A binder for this site has to cover greasy helical side chains while also satisfying the acids and bases scattered among them, since burying a charge without a partner is costly. The target is an archaeal protein containing a formylmethanofuran dehydrogenase subunit E domain, and the binder is a nanobody. All structures and binding effects here are model predictions, not experimental findings.

Target sequence: MLISKFEETINPELLRVLRKARDFHGHMGPFLVIGVRAGLTGLRRLNVERGDLNLHATVWLKYSVPLSCIVDGVQISTGCTYGNKRLAVKDSDEIRVRIESRDGQVDIALHEATLNNLKLQVLGRKVCESELERLAYEIASIDEFELFKIQSGSCTTPISSR

Starting nanobody: QVQLVESGGGLVQAGGSLRLSCAASGRTSSIFAVGWFRQAQGKEREFVATILWRLGHTYYTNSVKGRFTISRDDATNTVYLQMNSLKPEDTAIYYCAAALDYSNSGSRDEKDYDYWGQGTQVTVSS

Predicted starting complex, target first:
Amino acid sequence: MLISKFEETINPELLRVLRKARDFHGHMGPFLVIGVRAGLTGLRRLNVERGDLNLHATVWLKYSVPLSCIVDGVQISTGCTYGNKRLAVKDSDEIRVRIESRDGQVDIALHEATLNNLKLQVLGRKVCESELERLAYEIASIDEFELFKIQSGSCTTPISSR
Amino acid sequence: QVQLVESGGGLVQAGGSLRLSCAASGRTSSIFAVGWFRQAQGKEREFVATILWRLGHTYYTNSVKGRFTISRDDATNTVYLQMNSLKPEDTAIYYCAAALDYSNSGSRDEKDYDYWGQGTQVTVSS
Repeated sequence: MLISKFEETINPELLRVLRKARDFHGHMGPFLVIGVRAGLTGLRRLNVERGDLNLHATVWLKYSVPLSCIVDGVQISTGCTYGNKRLAVKDSDEIRVRIESRDGQVDIALHEATLNNLKLQVLGRKVCESELERLAYEIASIDEFELFKIQSGSCTTPISSR
Repeated sequence: QVQLVESGGGLVQAGGSLRLSCAASGRTSSIFAVGWFRQAQGKEREFVATILWRLGHTYYTNSVKGRFTISRDDATNTVYLQMNSLKPEDTAIYYCAAALDYSNSGSRDEKDYDYWGQGTQVTVSS
């Protein structure tokens, strides 16, 4: 059982959110974890808390399992959901997550090499649940800059002359 | 159970190269990461490099970045450590190890590793 060792070694915040995501989603898969981590990255980069009423999330992807599991991860980590209308899902050949606050936005995507490798391992094959869980934990263990390409923007106009 | 067999150690001149191999067998589907550690005479064993088994992400200790490359051959379940631009301070016994579980250290701490090879000597002459 990986869970007790997992608890001792993963950032406590990430572990807590992953448990909530698994309970909501029904299992632990790599795209669920990508969604959780993308949401948490966005919150941290924008310096906002989960559930802030000014937060909005947009997820671009092909809306099909297993890729669409990213949406559940983003919802759980950010509190931006279909139900509260702070999450939008848009059809795209790219996979990208945008987290927006009053003061700025951040775009988060996987590095192409990592995404392509992950797709080869899970798409077009039958993959047992234990293997999906191991992939999910690899995703959880990858350093943020090795996992994600991150681009930040600002909605704030500078006060001073440039 | 996972068994690890190292090979490729030896004597090399400073500036030279060696490639270490670590052949994994047994329940290799249980592996989370494979790492290389080294122990110089009179020193504690230290982390060198690790590779995540399935997605292939790699991590290195600072003193070897740009000189060493860890890689995996999926067909043979063999992990390699390509060591270039070798320095006398790289002289050590090199150990291959396998971790079965994720760790917050990114599998960079020897306490994360469950199975160990017997080690192979690398000696770099000046």

Numbering runs sequentially along each chain, with no antibody scheme. Every replacement is made in the nanobody's running best, initially the starting design.

Asp101 in CDR3 rests against target Leu2 and Lys5. Does the Asp101 to Phe mutant bind less well than the running best?

Prediction: Yes, less well. The ring finds no lasting contact, and binder Arg54 loses its salt bridge to target Glu138. A bulky, uncharged group may fit poorly beside the lysine.

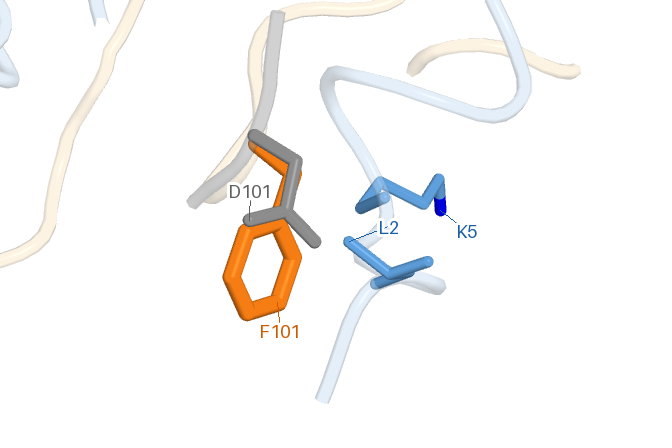
Asp101 to Phe near target Leu2 and Lys5, with the old side chain gray, the new one orange and target residues blue. The close-ups each come from a single predicted structure, whose polar contacts are dashed; the discussion ignores those that don't recur across predictions.

Ser30 in CDR1 grazes target Arg134. Arg54 in CDR2 forms salt bridges with target Glu131 and Glu138 and lies against Leu135. Do Ser30 to Ala and Arg54 to Tyr give the target a stronger partner?

Prediction: No, a far weaker one. The mutant has no reliable placement on the target. Losing the charge between two glutamates is the likelier cause, though the replacements are not separated.

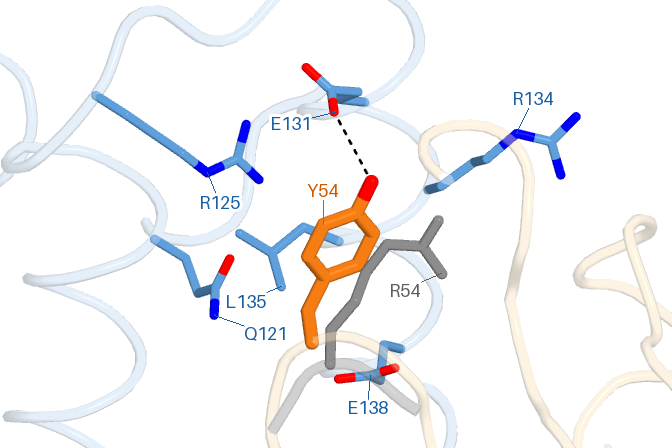
Arg54 to Tyr, with target Glu131, Arg134, Leu135 and Glu138.

With Ser30 still grazing target Arg134 and Asp101 against Leu2 and Lys5, is affinity likely to rise or fall with Ser30 to Thr and Asp101 to Ala?

Prediction: Likely neither, so the running best stays. Thr30 grazes the same arginine, Ala101 makes no lasting contact, and the binder shifts. Asp101's contacts look dispensable, suggesting that Phe's trouble is its bulk.

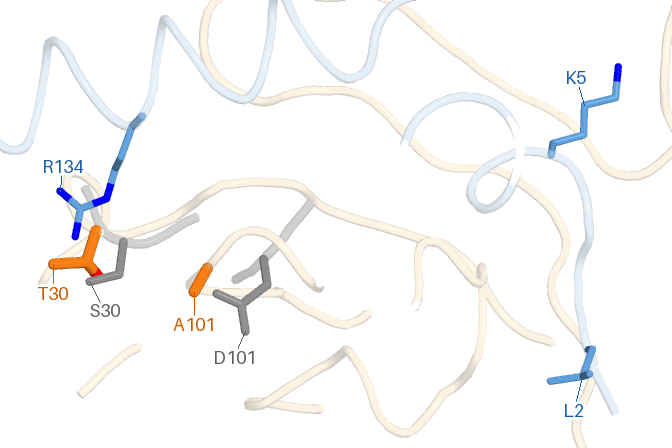
Asp101 to Ala and Ser30 to Thr, with target Leu2, Lys5 and Arg134.

Leu100 in CDR3 only brushes target Leu2. Does Leu100 to Asp weaken binding?

Prediction: Yes. Asp100 has no steady partner, and binder Phe32 comes off target Tyr137. A charge may disturb the loop here, but the contacts do not settle the cause.

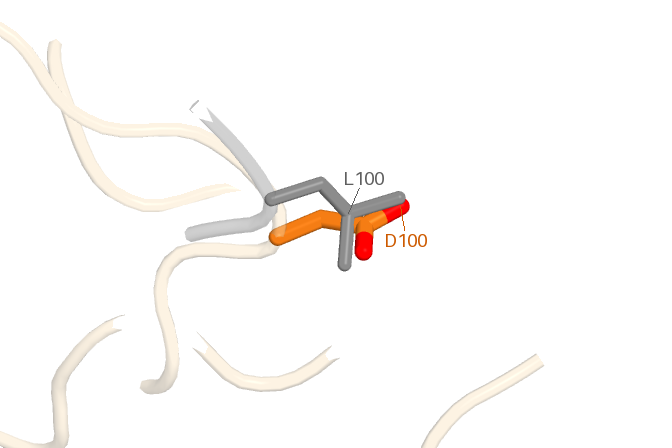
Leu100 to Asp, with no target residue close enough to draw.

In CDR3, Tyr102 covers target Phe6, Ile10, Tyr137, Ala140 and Ser141, while Asn104 hydrogen-bonds to Thr9 and Asn11. Do Tyr102 to Val and Asn104 to Gly make a stronger partner?

Prediction: Yes, a stronger one, and both are carried forward. Val102 packs against target Phe6 and Tyr137 and bonds backbone to backbone with Phe6; Gly104 holds Thr9 through its main chain. Smaller side chains may let the loop settle closer.

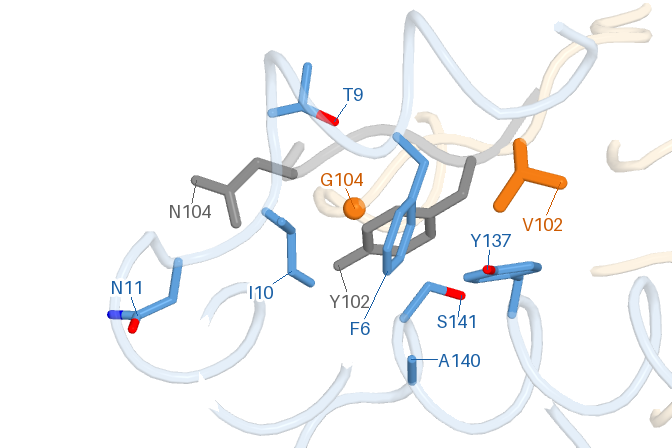
Tyr102 to Val and Asn104 to Gly, with target Phe6, Thr9, Ile10, Asn11 and Tyr137.

Ala99 in CDR3 has no regular contact with the target. Is Ala99 to Leu likely to gain or lose affinity?

Prediction: Likely to lose it. Leu99 just reaches target Phe6, but the binder shifts and Val102 loses its backbone bond to that residue. The added bulk probably displaces the loop.

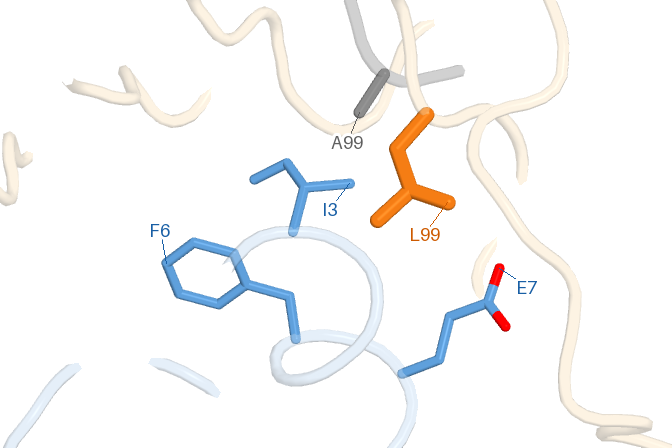
Ala99 to Leu, with target Ile3, Phe6 and Glu7.

Val34 in CDR1 makes no steady contact, and Gly104 bonds to target Thr9. Does the mutant with Val34 to Ile and Gly104 to Ser bind less well?

Prediction: Yes, less well. Ile34 stays off the target. Ser104 adds contacts with target Thr9 and Ile10, yet Val102's backbone bond to Phe6 disappears, perhaps a poor exchange.

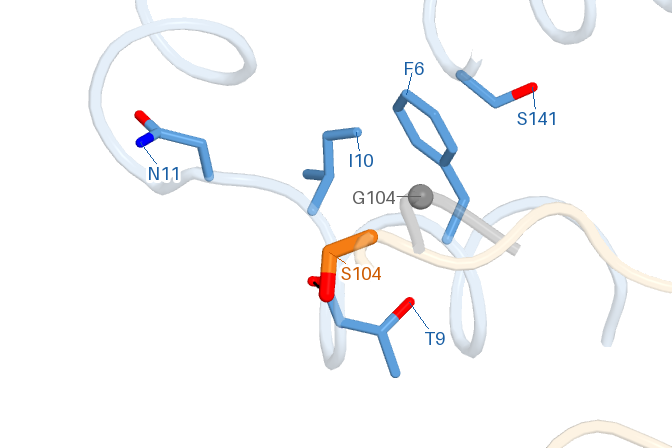
Gly104 to Ser, with target Phe6, Thr9 and Ile10.

Leu100 now skims target Arg134, and Gly106 in CDR3 skims Ser141. Does the target get a stronger partner from Leu100 to Val and Gly106 to Pro?

Prediction: Yes, and this becomes the running best. Both new residues touch only lightly, but binder Val102 reaches target Ile3 and Ser103 gains a hydrogen bond to Thr9. Proline and branched valine restrict the backbone, so either could steady the loop.

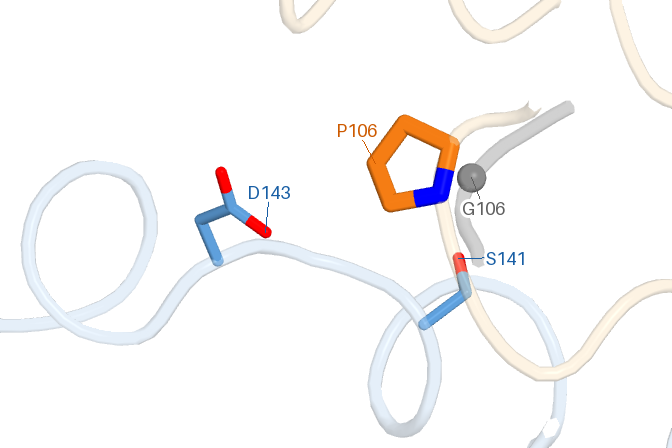
Gly106 to Pro, with target Ser141 and Asp143.

Gly56 in CDR2 lies lightly against target Glu138, while Ser103 touches Lys5 and bonds to Thr9. Which way is affinity likely to move with Gly56 to Asp and Ser103 to Asn?

Prediction: Sharply down. Asn103 keeps only glancing contacts, and Asp56 merely brushes target Asn117. The lost hydrogen bond could be responsible, as could a new acid near an acidic surface.

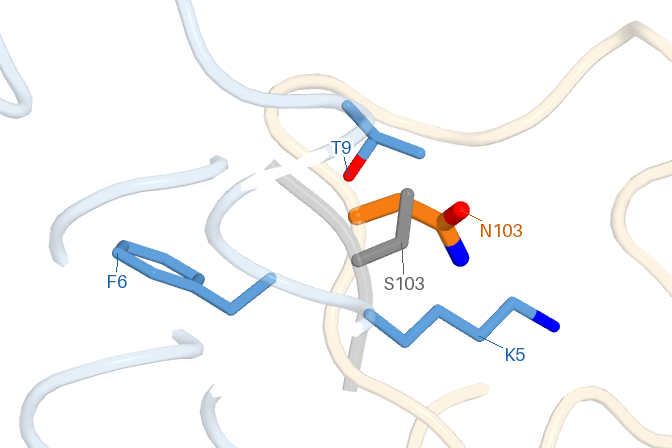
Ser103 to Asn, with target Lys5, Phe6 and Thr9.

Arg54 pairs with target Glu131, and Tyr59 in CDR2 packs against Asp143 and Glu146, bonding to the Asp143 backbone. Do Arg54 to Gly and Tyr59 to Lys weaken binding?

Prediction: Yes, greatly. No dependable complex emerges, although lysine might seem suited to those acids. Both mutants lacking Arg54 end this way, which implicates it without isolating it.

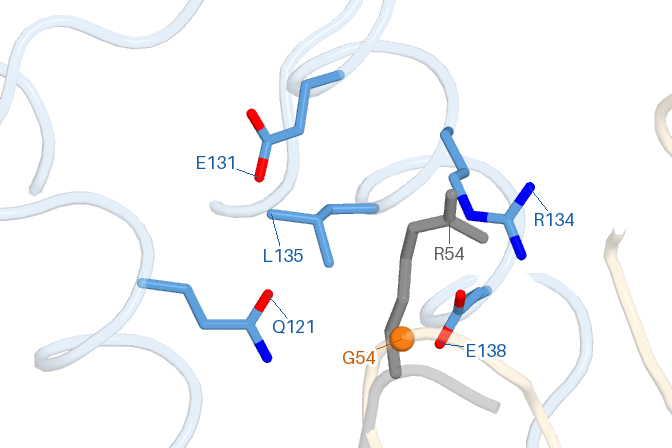
Arg54 to Gly, with target Gln121, Glu131, Leu135 and Glu138.

Val102 meets target Met1, Ile3 and Tyr137 and bonds to the Phe6 backbone; Pro106 skims Ser141 and Asp143. Do Val102 to Phe and Pro106 to Gly yield a stronger partner?

Prediction: No, a much weaker one. Phe102 lies on target Ile10, Tyr137, Ala140 and Ser141, much as Tyr did, without the Phe6 bond. Gly106 loses contact. Ring bulk and a looser loop may both contribute.

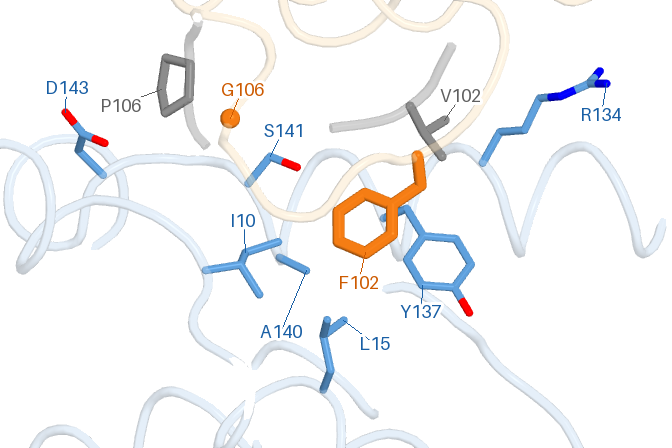
Val102 to Phe and Pro106 to Gly, with target Ile10, Tyr137, Ser141 and Asp143.

Ser30 and Gly56 make only passing contact with target Arg134 and Glu138, respectively. Is affinity likely to be gained or lost with Ser30 to Asp and Gly56 to Lys?

Prediction: Likely gained, and both are kept. Asp30 forms a salt bridge and a backbone hydrogen bond with target Arg134, while binder Arg54 regains its bridge to Glu138. Lys56 only brushes target Asn117. Charge pairing plausibly explains the gain, though neither replacement is tested alone.

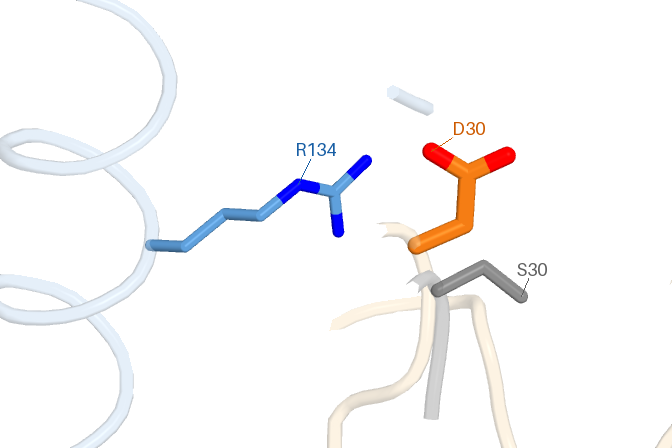
Ser30 to Asp, with target Arg134.

Thr58 in CDR2 has no lasting target contact. Does the Thr58 to Pro mutant bind less well?

Prediction: No, it binds better and becomes the running best. Pro58 also stays off the target, but neighbouring His57 switches its hydrogen bond from target Thr114 to Glu146, and binder Pro106 settles against Asp143. Proline probably acts through loop shape.

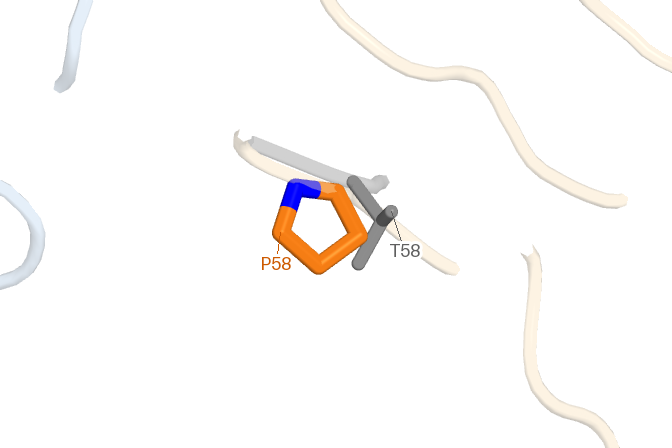
Thr58 to Pro, with no target residue near enough to draw.

Leu55 in CDR2 nestles among target Leu118, Leu135 and Ile139, its backbone bonding to Asn117 and Glu138. Ser103 bonds to target Thr9. Do Leu55 to Ser and Ser103 to Thr give a stronger partner?

Prediction: No, a far weaker one, with no trustworthy binding position. Small, polar serine would leave the greasy patch uncovered, though Thr103 may share the blame.

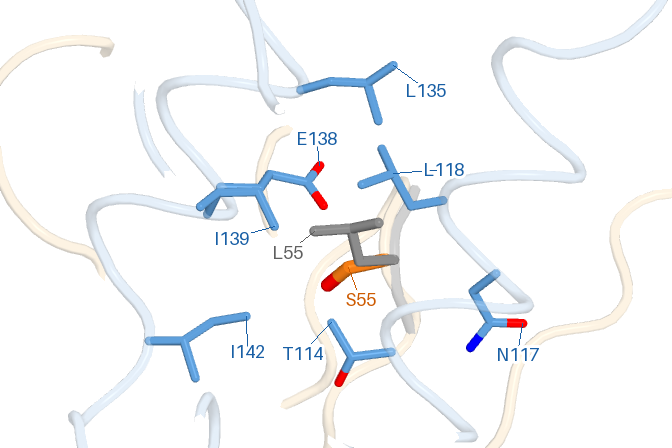
Leu55 to Ser, laid onto the earlier design's pose, with target Leu118, Leu135 and Ile139.

Val102 sits against target Met1, Ile3, Phe6 and Tyr137, and Gly104 bonds to Thr9. Is affinity likely to rise or fall with Val102 to Arg and Gly104 to Ser?

Prediction: Likely to fall steeply. Arg102 keeps only target Phe6 and Tyr137, without the backbone bond. Ser104 adds Ile10, but binder Ser103 releases Thr9. A long, charged chain probably suits this nonpolar spot badly, and Ser104 has now appeared in two weaker mutants.

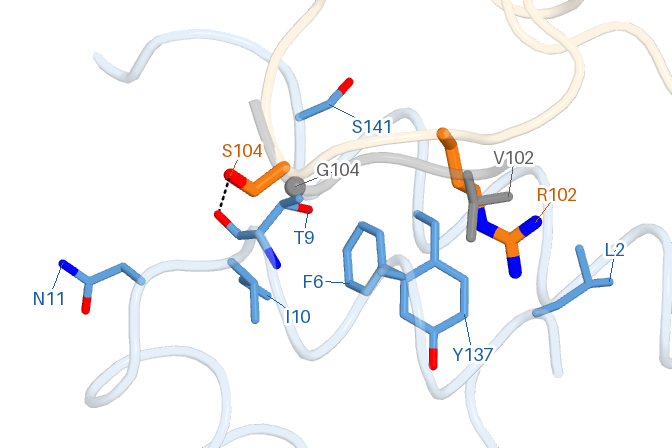
Val102 to Arg and Gly104 to Ser, with target Phe6, Thr9, Ile10 and Tyr137.

Val100 grazes target Arg134, and Ser103 bonds to Thr9. Do Val100 to Leu and Ser103 to Ala reduce binding?

Prediction: Yes. Leu100 makes no steady contact, and Ala103 rests on target Lys5 with no hydroxyl to offer Thr9. That missing bond is a plausible cause, but the return to leucine may also matter.

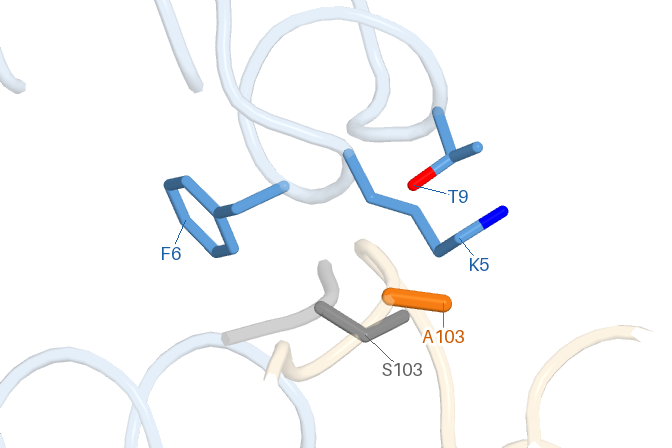
Ser103 to Ala, with target Lys5, Phe6 and Thr9.

Leu52 in CDR2 lies against target Glu138 and Ile142. Does Leu52 to Phe offer the target a stronger partner?

Prediction: No, a weaker one. The ring also reaches target Ser141, but binder Asp30 and Ser103 lose their hydrogen bonds to Arg134 and Thr9. The extra volume seems to nudge the other loops out of place.

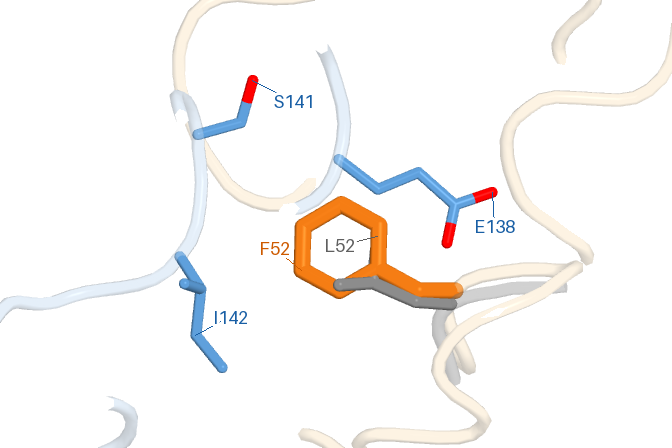
Leu52 to Phe, with target Glu138, Ser141 and Ile142.

Ser29 in CDR1 brushes target Glu131 and Arg134. Is Ser29 to Ala likely to gain or lose affinity?

Prediction: Likely neither, and Ser29 stays. The Ala29 backbone bonds to target Arg134, while binder Pro106 slips off Asp143. The hydroxyl appears to matter little.

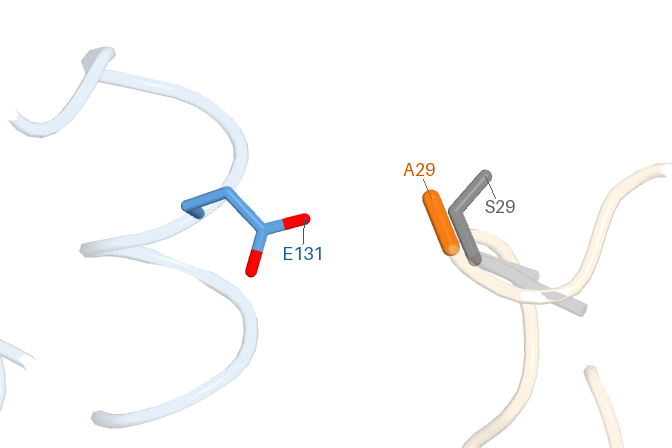
Ser29 to Ala, with target Glu131.

The best design overall carries Asp30, Lys56, Pro58, Val100, Val102, Gly104 and Pro106. It is predicted to bind far better than the start, with a confidently modelled interface.

Final nanobody: QVQLVESGGGLVQAGGSLRLSCAASGRTSDIFAVGWFRQAQGKEREFVATILWRLKHPYYTNSVKGRFTISRDDATNTVYLQMNSLKPEDTAIYYCAAAVDVSGSPSRDEKDYDYWGQGTQVTVSS

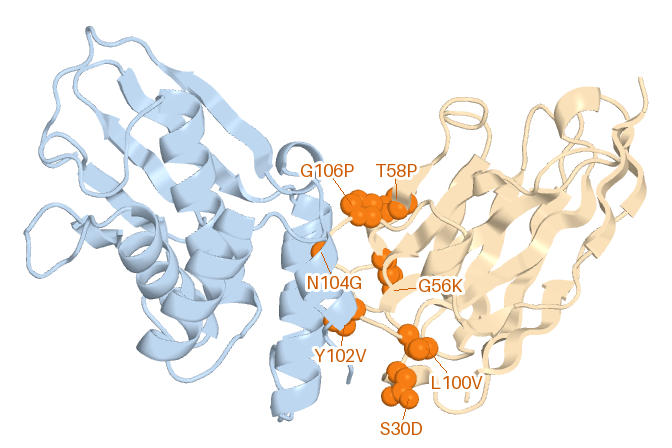
The final complex, with the target pale blue, the binder pale orange and side chains that differ from the start as orange spheres.

The predictions favor an interface anchored by CDR2: Arg54 between target Glu131 and Glu138, hydrophobic Leu55 among Leu118, Leu135 and Ile139, and Leu52 against Ile142. Binder His57 and Tyr59 meet target Glu146, with Tyr59 also holding Asp143. In CDR1, Asp30 supplies an acid for target Arg134, and Phe32 covers Tyr137.

In CDR3 they favor small side chains: compact, nonpolar Val102 at target Phe6, then Ser103's hydroxyl and Gly104's backbone at Thr9. Pro58, and Val100 together with Pro106, seem to help by shaping the loops. The predictions discourage bulk at binder positions 52, 99, 101 and 102 and an acid at 100. With less certainty, because those replacements come in pairs, they also warn against giving up Arg54, Leu55, Ser103 or Gly104.